Engineer: The target is the HigA family addiction module antidote protein from Syntrophomonas wolfei, and the binder is a nanobody.

Target: MSRIKNIHPGEVLNEEFLKPLGITPYALAKEIKVDQTRISEIIRGKRRISPDTAIRLGKYFKTSPQLWLGLQNDFDLEEEILKKRKEFMDIKPQRSAQNRAKKYSMH

Starting design: EVQLVESGGGVVQPGGSLRLSCVASRISVSNSNMAWYRQTPGNQRDWLATILKSGSIYYADSVKGRFTVSRDNAKNTVYLQMNSLRPEDTALYYCRDFNRHYWGQGTLVTVSS

Folding the sequences together gives this model.
Amino acid sequence: MSRIKNIHPGEVLNEEFLKPLGITPYALAKEIKVDQTRISEIIRGKRRISPDTAIRLGKYFKTSPQLWLGLQNDFDLEEEILKKRKEFMDIKPQRSAQNRAKKYSMH
Amino acid sequence: EVQLVESGGGVVQPGGSLRLSCVASRISVSNSNMAWYRQTPGNQRDWLATILKSGSIYYADSVKGRFTVSRDNAKNTVYLQMNSLRPEDTALYYCRDFNRHYWGQGTLVTVSS
């Protein structure tokens, strides 16, 4: 099964914000007042975007912090599902929750 | 190989509405993180909104409450519904898949009385 590329939020930061605006990772770190290592590790996919970083990026780029947290959340969920799909599929819904899911899926 | 074609731009009065379309080919919009940008003369392109493949939607502060993103997977299309348009919304509007290296031609929106 071929895996569709899971996009780390650091790739989005670098490719969609830094490069098009001509901003270096060093300049970004300076402007949002964090260590350059934090930015370089995020861009390389080795560090999560924390709420602290999301707020700083949201302010600097006039995005919302929620964009960065949402990208991180989607990345983390997809990675976890890919690692443990069978383990998660063995969890059975609680009886009442299963009934609500059937109600919504009948639409 | 992948193409994103924006359309729906035009001239509209302040307070008016427009719906922009972005038709994709060779990718599925439902499996992509799709975004809208705009660019005014002499300025860099500004991110406006993103719809993640999960369906979560996020907006820049400048457009939150006035712009709405949606997608139609059957038509492989992402939309930007723009309401309560202001003169400062005048710009060239671009659709983008977050993993692409190129920009299309965009669609021009002019808000003028």

How does it sit?

Analyst: The structures and outcomes here are all computed, not measured, and may be mistaken. Numbering runs sequentially along each chain, without an antibody scheme. The binder's Trp47, Leu52 and Tyr58 cover a largely nonpolar patch including the target's Phe17, Leu67, Gly70 and Leu71. In CDR3, Phe98 lies against target Val12 and Glu16, and Arg96 forms a salt bridge with that glutamate.

Engineer: Would Y58N, in CDR2, strengthen the grip?

Analyst: No, the predicted grip weakens. Tyr58 rests on the target's Gln66, Leu67 and Gly70. Asparagine gains a hydrogen bond to target Ser64 but leaves Gly70, suggesting that a small polar group is a poor substitute for a broad ring.

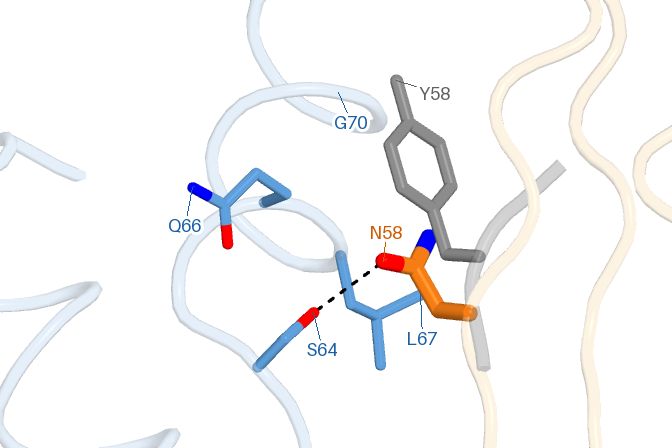
Y58N beside target Ser64, Gln66, Leu67 and Gly70, with the old side chain gray, the new one orange and target residues blue. The close-ups each come from a single predicted structure, whose polar contacts are dashed; the text counts only contacts that most of the models share.

Engineer: Would S54Y, also in CDR2, compromise the hold?

Analyst: Unlikely; the predicted hold stays about the same. Serine hydrogen-bonds to the target's Asp74. Tyrosine bonds there through its backbone, touches Leu77 and hydrogen-bonds to Glu78, yet the extra contact brings no clear gain. We keep serine.

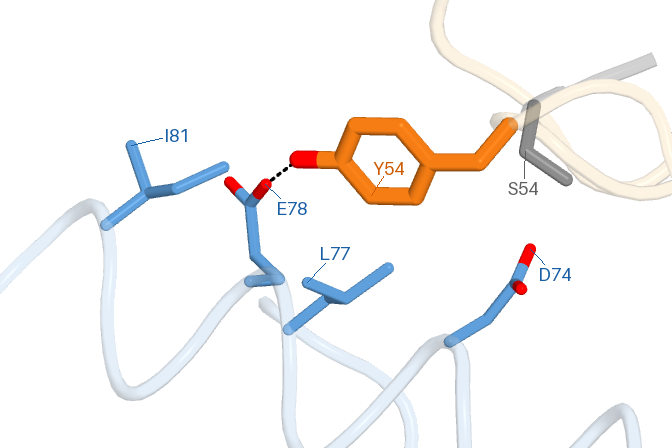
S54Y near target Asp74, Leu77 and Glu78.

Engineer: Does F98I improve affinity?

Analyst: No, predicted affinity drops. Phenylalanine presses against the target's Val12 and Glu16, whereas isoleucine only grazes them and Leu71. It is probably too short to fill the space.

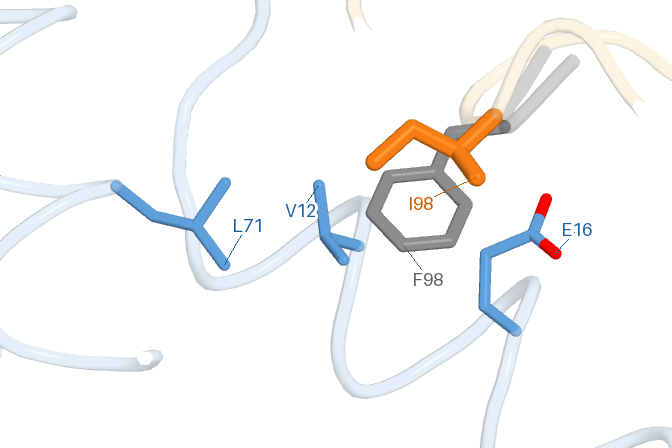
F98I among target Val12, Glu16 and Leu71.

Engineer: Would F98Y with N99I strengthen the grip?

Analyst: Yes, binding is predicted to strengthen. Tyr98 keeps the target's Val12 and Glu16 and reaches Leu71, while position 99 moves from target Ile7 to Ile4, pairing two nonpolar side chains. Either swap could be responsible, and both carry forward in the best design so far.

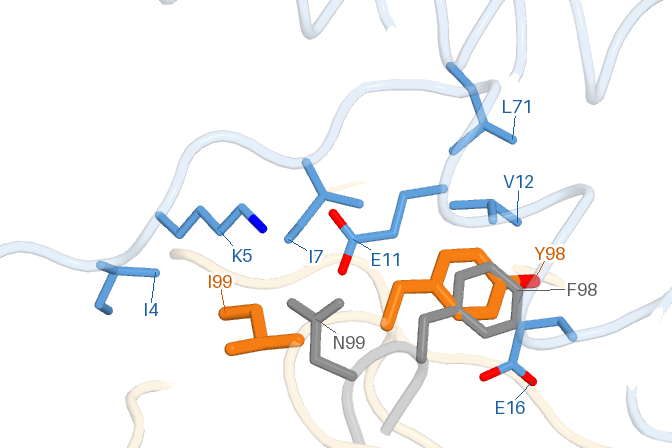
F98Y and N99I with target Ile4, Ile7, Val12, Glu16 and Leu71.

Engineer: Would N31F with Y58H compromise the hold?

Analyst: Yes, the modelled hold loosens. In CDR1, Asn31 touches the target's Ile4, but phenylalanine finds no lasting partner. His58, like asparagine, gains target Ser64 and loses Gly70, and Tyr98 slips off Leu71. The two swaps' effects can't be separated.

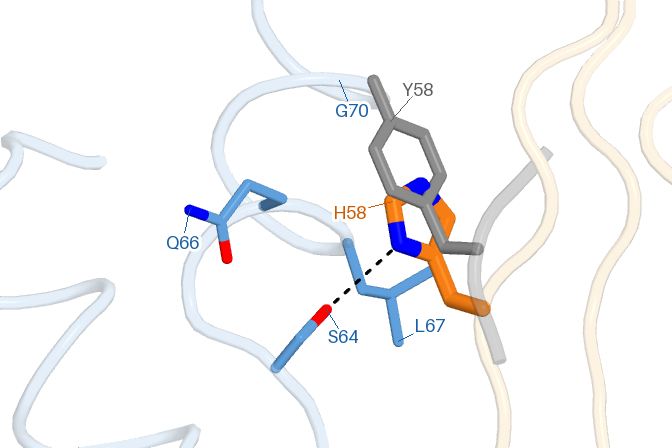
Y58H beside target Ser64, Gln66, Leu67 and Gly70.

Engineer: Does L52F improve affinity?

Analyst: No, predicted affinity falls sharply. Both side chains touch the target's Gly70, Leu71 and Asp74, but the binder's Thr50 and Tyr58 now lose target Leu67. In this setting, the ring may push its neighbours out of place.

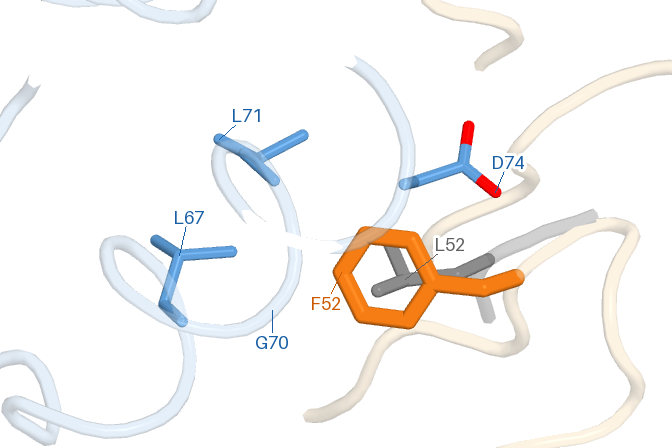
L52F against target Leu67, Gly70, Leu71 and Asp74.

Engineer: Would K53R with Y98R strengthen the grip?

Analyst: No, the predicted grip is far weaker. Lys53 has a salt bridge to the target's Glu78, but the mutant has no reliable placement, so its contacts are unknown. Putting a charge beside target Val12 and Leu71 is a plausible cause, though unproven.

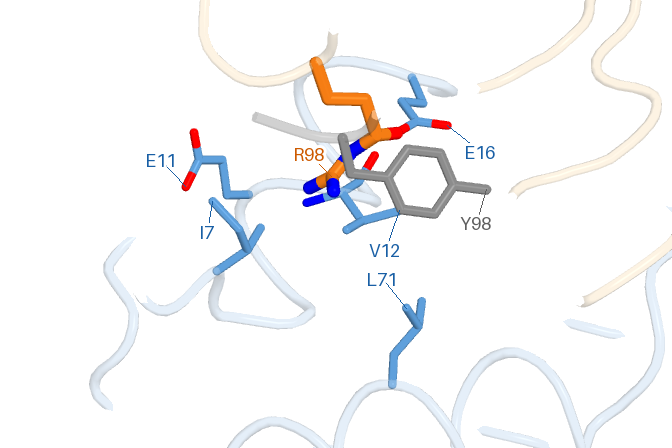
Y98R with target Val12, Glu16 and Leu71.

Engineer: Would N31P with Y58A compromise the hold?

Analyst: Yes, it is expected to weaken. Proline preserves the contact with target Ile4, while Ala58 keeps Gln66 and Leu67 but misses Gly70. Losing the ring could explain this, although proline may also constrain CDR1.

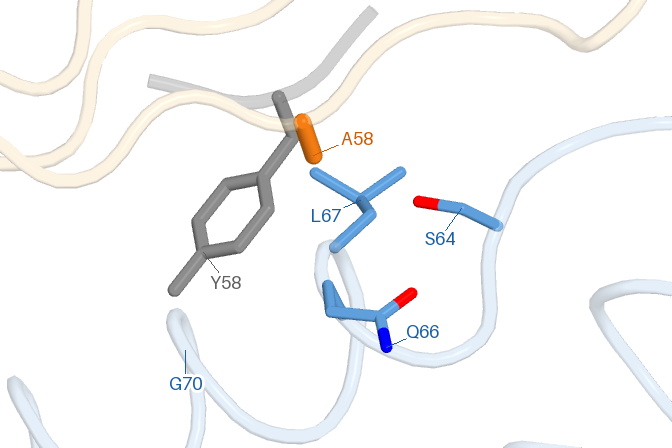
Y58A beside target Gln66, Leu67 and Gly70.

Engineer: Does Y58L with I99E improve affinity?

Analyst: No, computed affinity drops steeply. Leu58 keeps the target's Leu67 and Gly70 but gives up Gln66. Glu99 touches Ile7 as well as Ile4, but these nonpolar partners offer nothing to its charge. Both swaps may contribute.

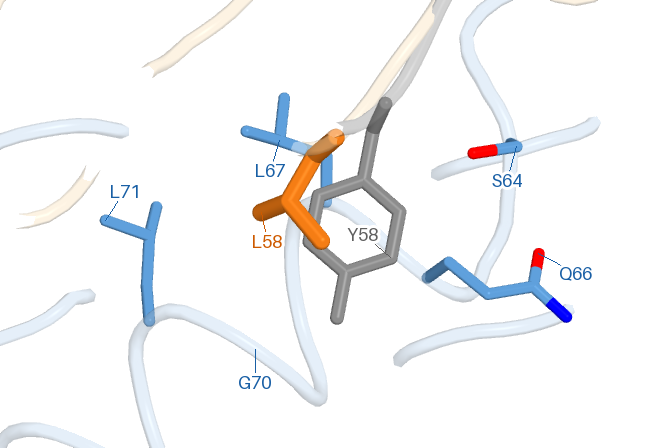
Y58L near target Gln66, Leu67 and Gly70.

Engineer: Would Y58T with I99G strengthen the grip?

Analyst: No, predicted binding is much weaker. Thr58 loses the target's Gly70, and Gly99 leaves Ile4 and only brushes Ile7. Shrinking both side chains probably leaves too little surface in contact.

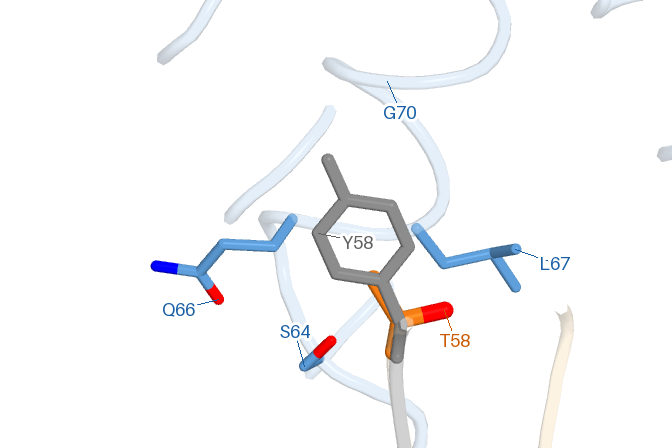
Y58T near target Gln66, Leu67 and Gly70.

Engineer: Would N31E with S54V compromise the hold?

Analyst: Yes, the predicted hold weakens. Glu31 hardly meets the target's Ile4, and Val54 lacks the hydroxyl that serine offers to Asp74. Neither appears to replace what it removes.

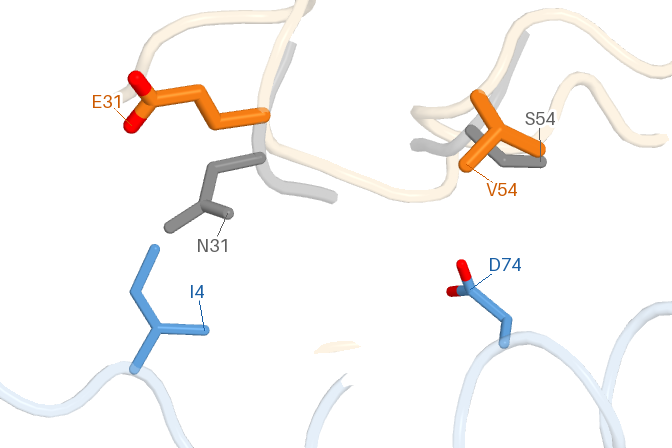
N31E and S54V with target Ile4 and Asp74.

Engineer: Does L52K with R96Y improve affinity?

Analyst: No, predicted affinity falls a long way, and the mutant has no convincing docked arrangement. Tyrosine cannot reproduce Arg96's salt bridge to target Glu16, and lysine brings a charge to where leucine meets target Gly70 and Leu71. Either could be costly.

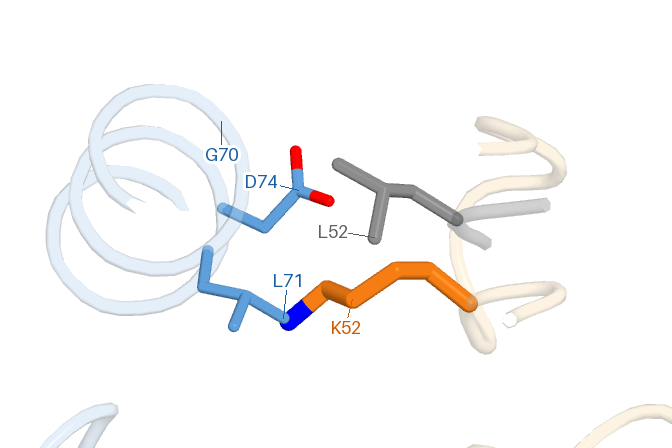
L52K with target Gly70, Leu71 and Asp74.

Engineer: Would L52F with S54F strengthen the grip?

Analyst: No, the modelled grip is far weaker. Phe52 keeps leucine's partners, and Phe54 trades a hydrogen bond for contact with the target's Asp74, Leu77, Glu78 and Ile81. However, binder Trp47 loses target Phe17, and Thr50 again loses Leu67. L52F alone does similar harm here, so Phe54 need not be the cause.

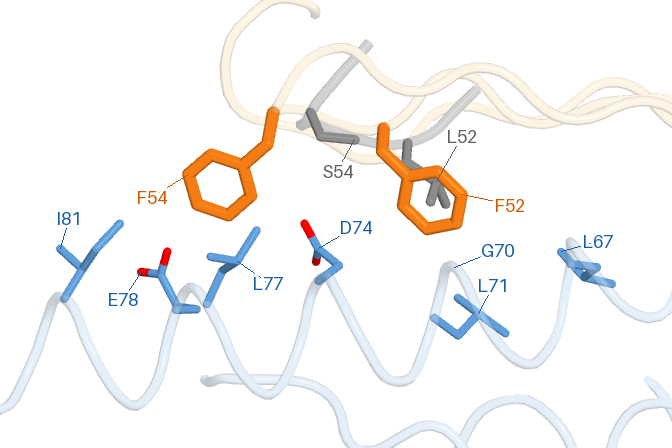
L52F and S54F along target Leu67, Gly70, Leu71, Asp74, Leu77, Glu78 and Ile81.

Engineer: Would N33Y with Y98W compromise the hold?

Analyst: Unlikely; the hold is predicted to tighten. In CDR1, Asn33 scarcely reaches the target, whereas tyrosine lies against its Ile7, Leu71 and Asp74 and hydrogen-bonds to the aspartate, a bond Ser54 now loses. Trp98 adds target Phe17 and Leu67 to its partners. The larger rings seem to fill the space between the target's helices. They share the credit, and both join the best design so far.

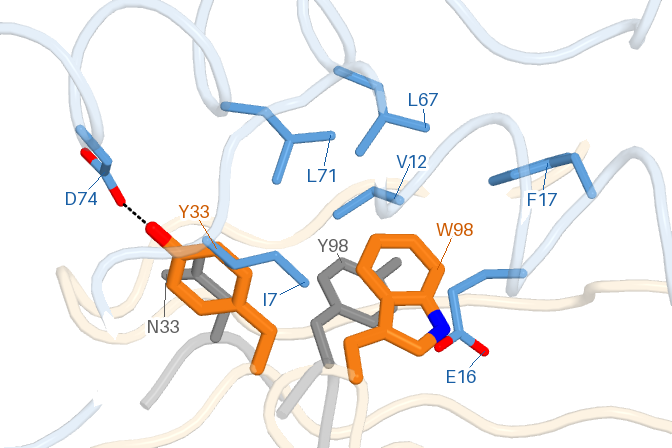
N33Y and Y98W among target Ile7, Val12, Glu16, Phe17, Leu67, Leu71 and Asp74.

Engineer: Does Y33K with W98I improve affinity?

Analyst: No, predicted affinity drops heavily. Lys33 forms a salt bridge with the target's Asp74 but loses Ile7, and Ile98 retains only Glu16. The charge pair apparently cannot repay so much lost nonpolar contact.

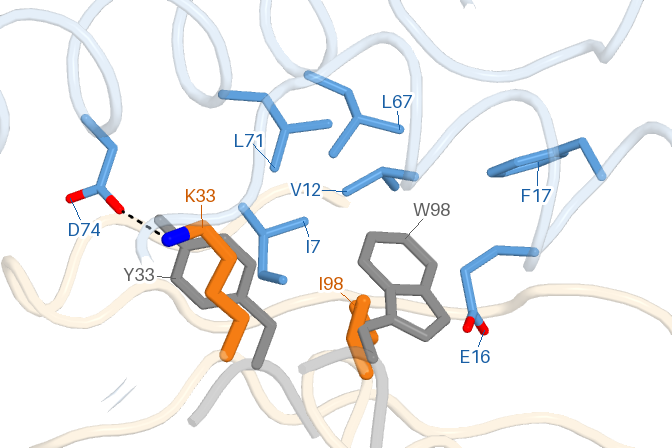
Y33K and W98I among target Ile7, Val12, Glu16, Phe17, Leu67, Leu71 and Asp74.

Engineer: Would Y58V with H101N strengthen the grip?

Analyst: No, binding is expected to weaken. Val58 touches the target's Gln66 and Leu67, just as tyrosine now does. In CDR3, His101 hydrogen-bonds to target Glu11 and Glu16 and rests against Glu15, while asparagine merely skims Glu16. That is the more visible loss, though the smaller valine may matter too.

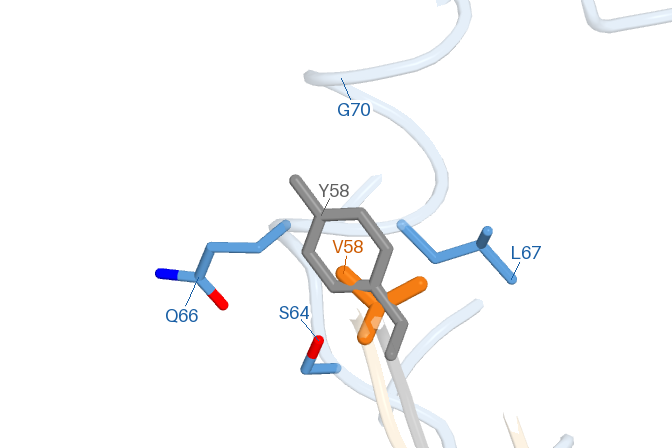
Y58V beside target Gln66 and Leu67.

Engineer: Would Y58L alone compromise the hold?

Analyst: Yes, severely, by the predictions. Leucine keeps the target's Leu67 but again loses Gln66. Binder Trp98 also leaves target Phe17, and Tyr37 and Asp61 lose hydrogen bonds to the target's backbone. The tyrosine may help seat the whole interface, which being hydrophobic is not enough to do.

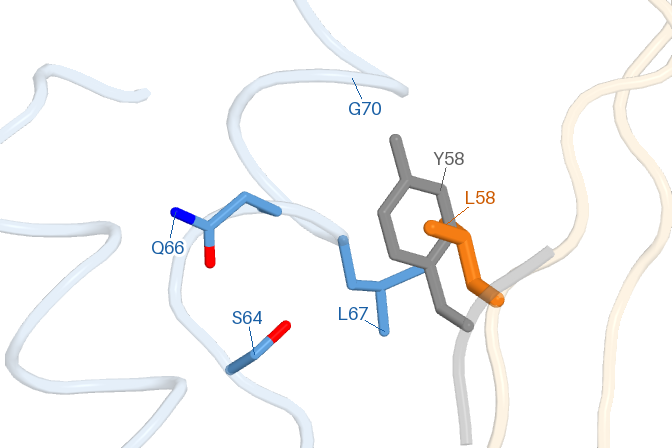
Y58L beside target Gln66 and Leu67.

Engineer: Does L52F improve affinity in the best design so far?

Analyst: Yes, predicted affinity improves. Leu52 now touches only the target's Gly70, and phenylalanine extends to Leu67 and Leu71, while binder Trp103 gains target Pro20. The same swap does badly before Tyr33 and Trp98 are present, so they may shift the fit enough to make room for a ring. Phe52 carries forward.

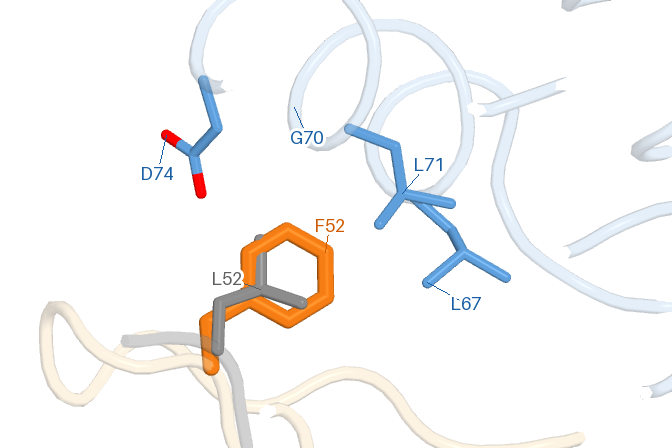
L52F against target Leu67, Gly70 and Leu71.

Engineer: Would W98Y with I99W strengthen the grip?

Analyst: No, the predicted grip is far weaker, with no dependable binding position. The swaps replace Trp98's broad contact and Ile99's fit against the target's Ile4 and Lys5. Tyr98 is tolerated in an earlier design, so the bulk of Trp99 is suspect, but this mutant cannot settle it.

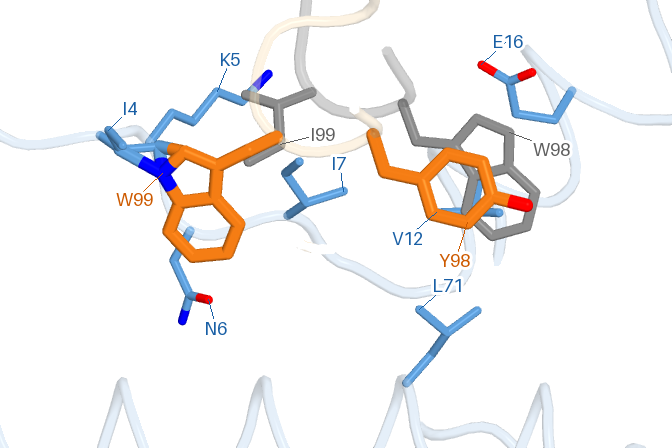
W98Y and I99W with target Ile4, Lys5, Val12, Glu16 and Leu71.

Engineer: Which design is best overall?

Analyst: The one carrying N33Y, L52F, F98W and N99I. It is predicted to bind far better than the start, with a confidently modelled interface.

Final design: EVQLVESGGGVVQPGGSLRLSCVASRISVSNSYMAWYRQTPGNQRDWLATIFKSGSIYYADSVKGRFTVSRDNAKNTVYLQMNSLRPEDTALYYCRDWIRHYWGQGTLVTVSS

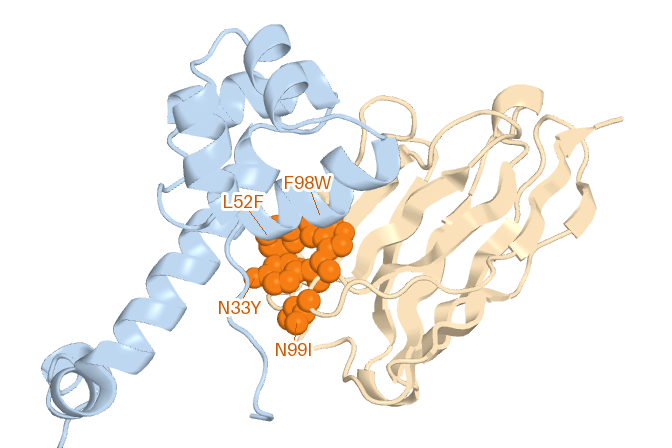
The whole final complex, with the target pale blue, the binder pale orange and side chains that differ from the start as orange spheres.

Engineer: What does this target want from a binder?

Analyst: The predictions favor aromatic side chains over the nonpolar surface formed by its Val12, Phe17, Leu67 and Leu71. The binder's Trp98 spans that surface, supported by framework Trp47 and by Tyr33, whose hydroxyl suits target Asp74. Tyr58 covers target Gln66 and Leu67, and every mutant replacing it fares worse. Phenylalanine at 52 is favored only in the design that already has Tyr33 and Trp98.

Around that core, they favor a nonpolar isoleucine at 99 against target Ile4, and keeping Tyr37, Arg96 and His101 as polar partners for target Glu16, with His101 also reaching Glu11. They argue against shrinking the rings at 58 and 98 and, less firmly because those swaps come in pairs, against charges at 33, 52, 98 and 99. Extra bulk at 54 adds contact without a predicted benefit.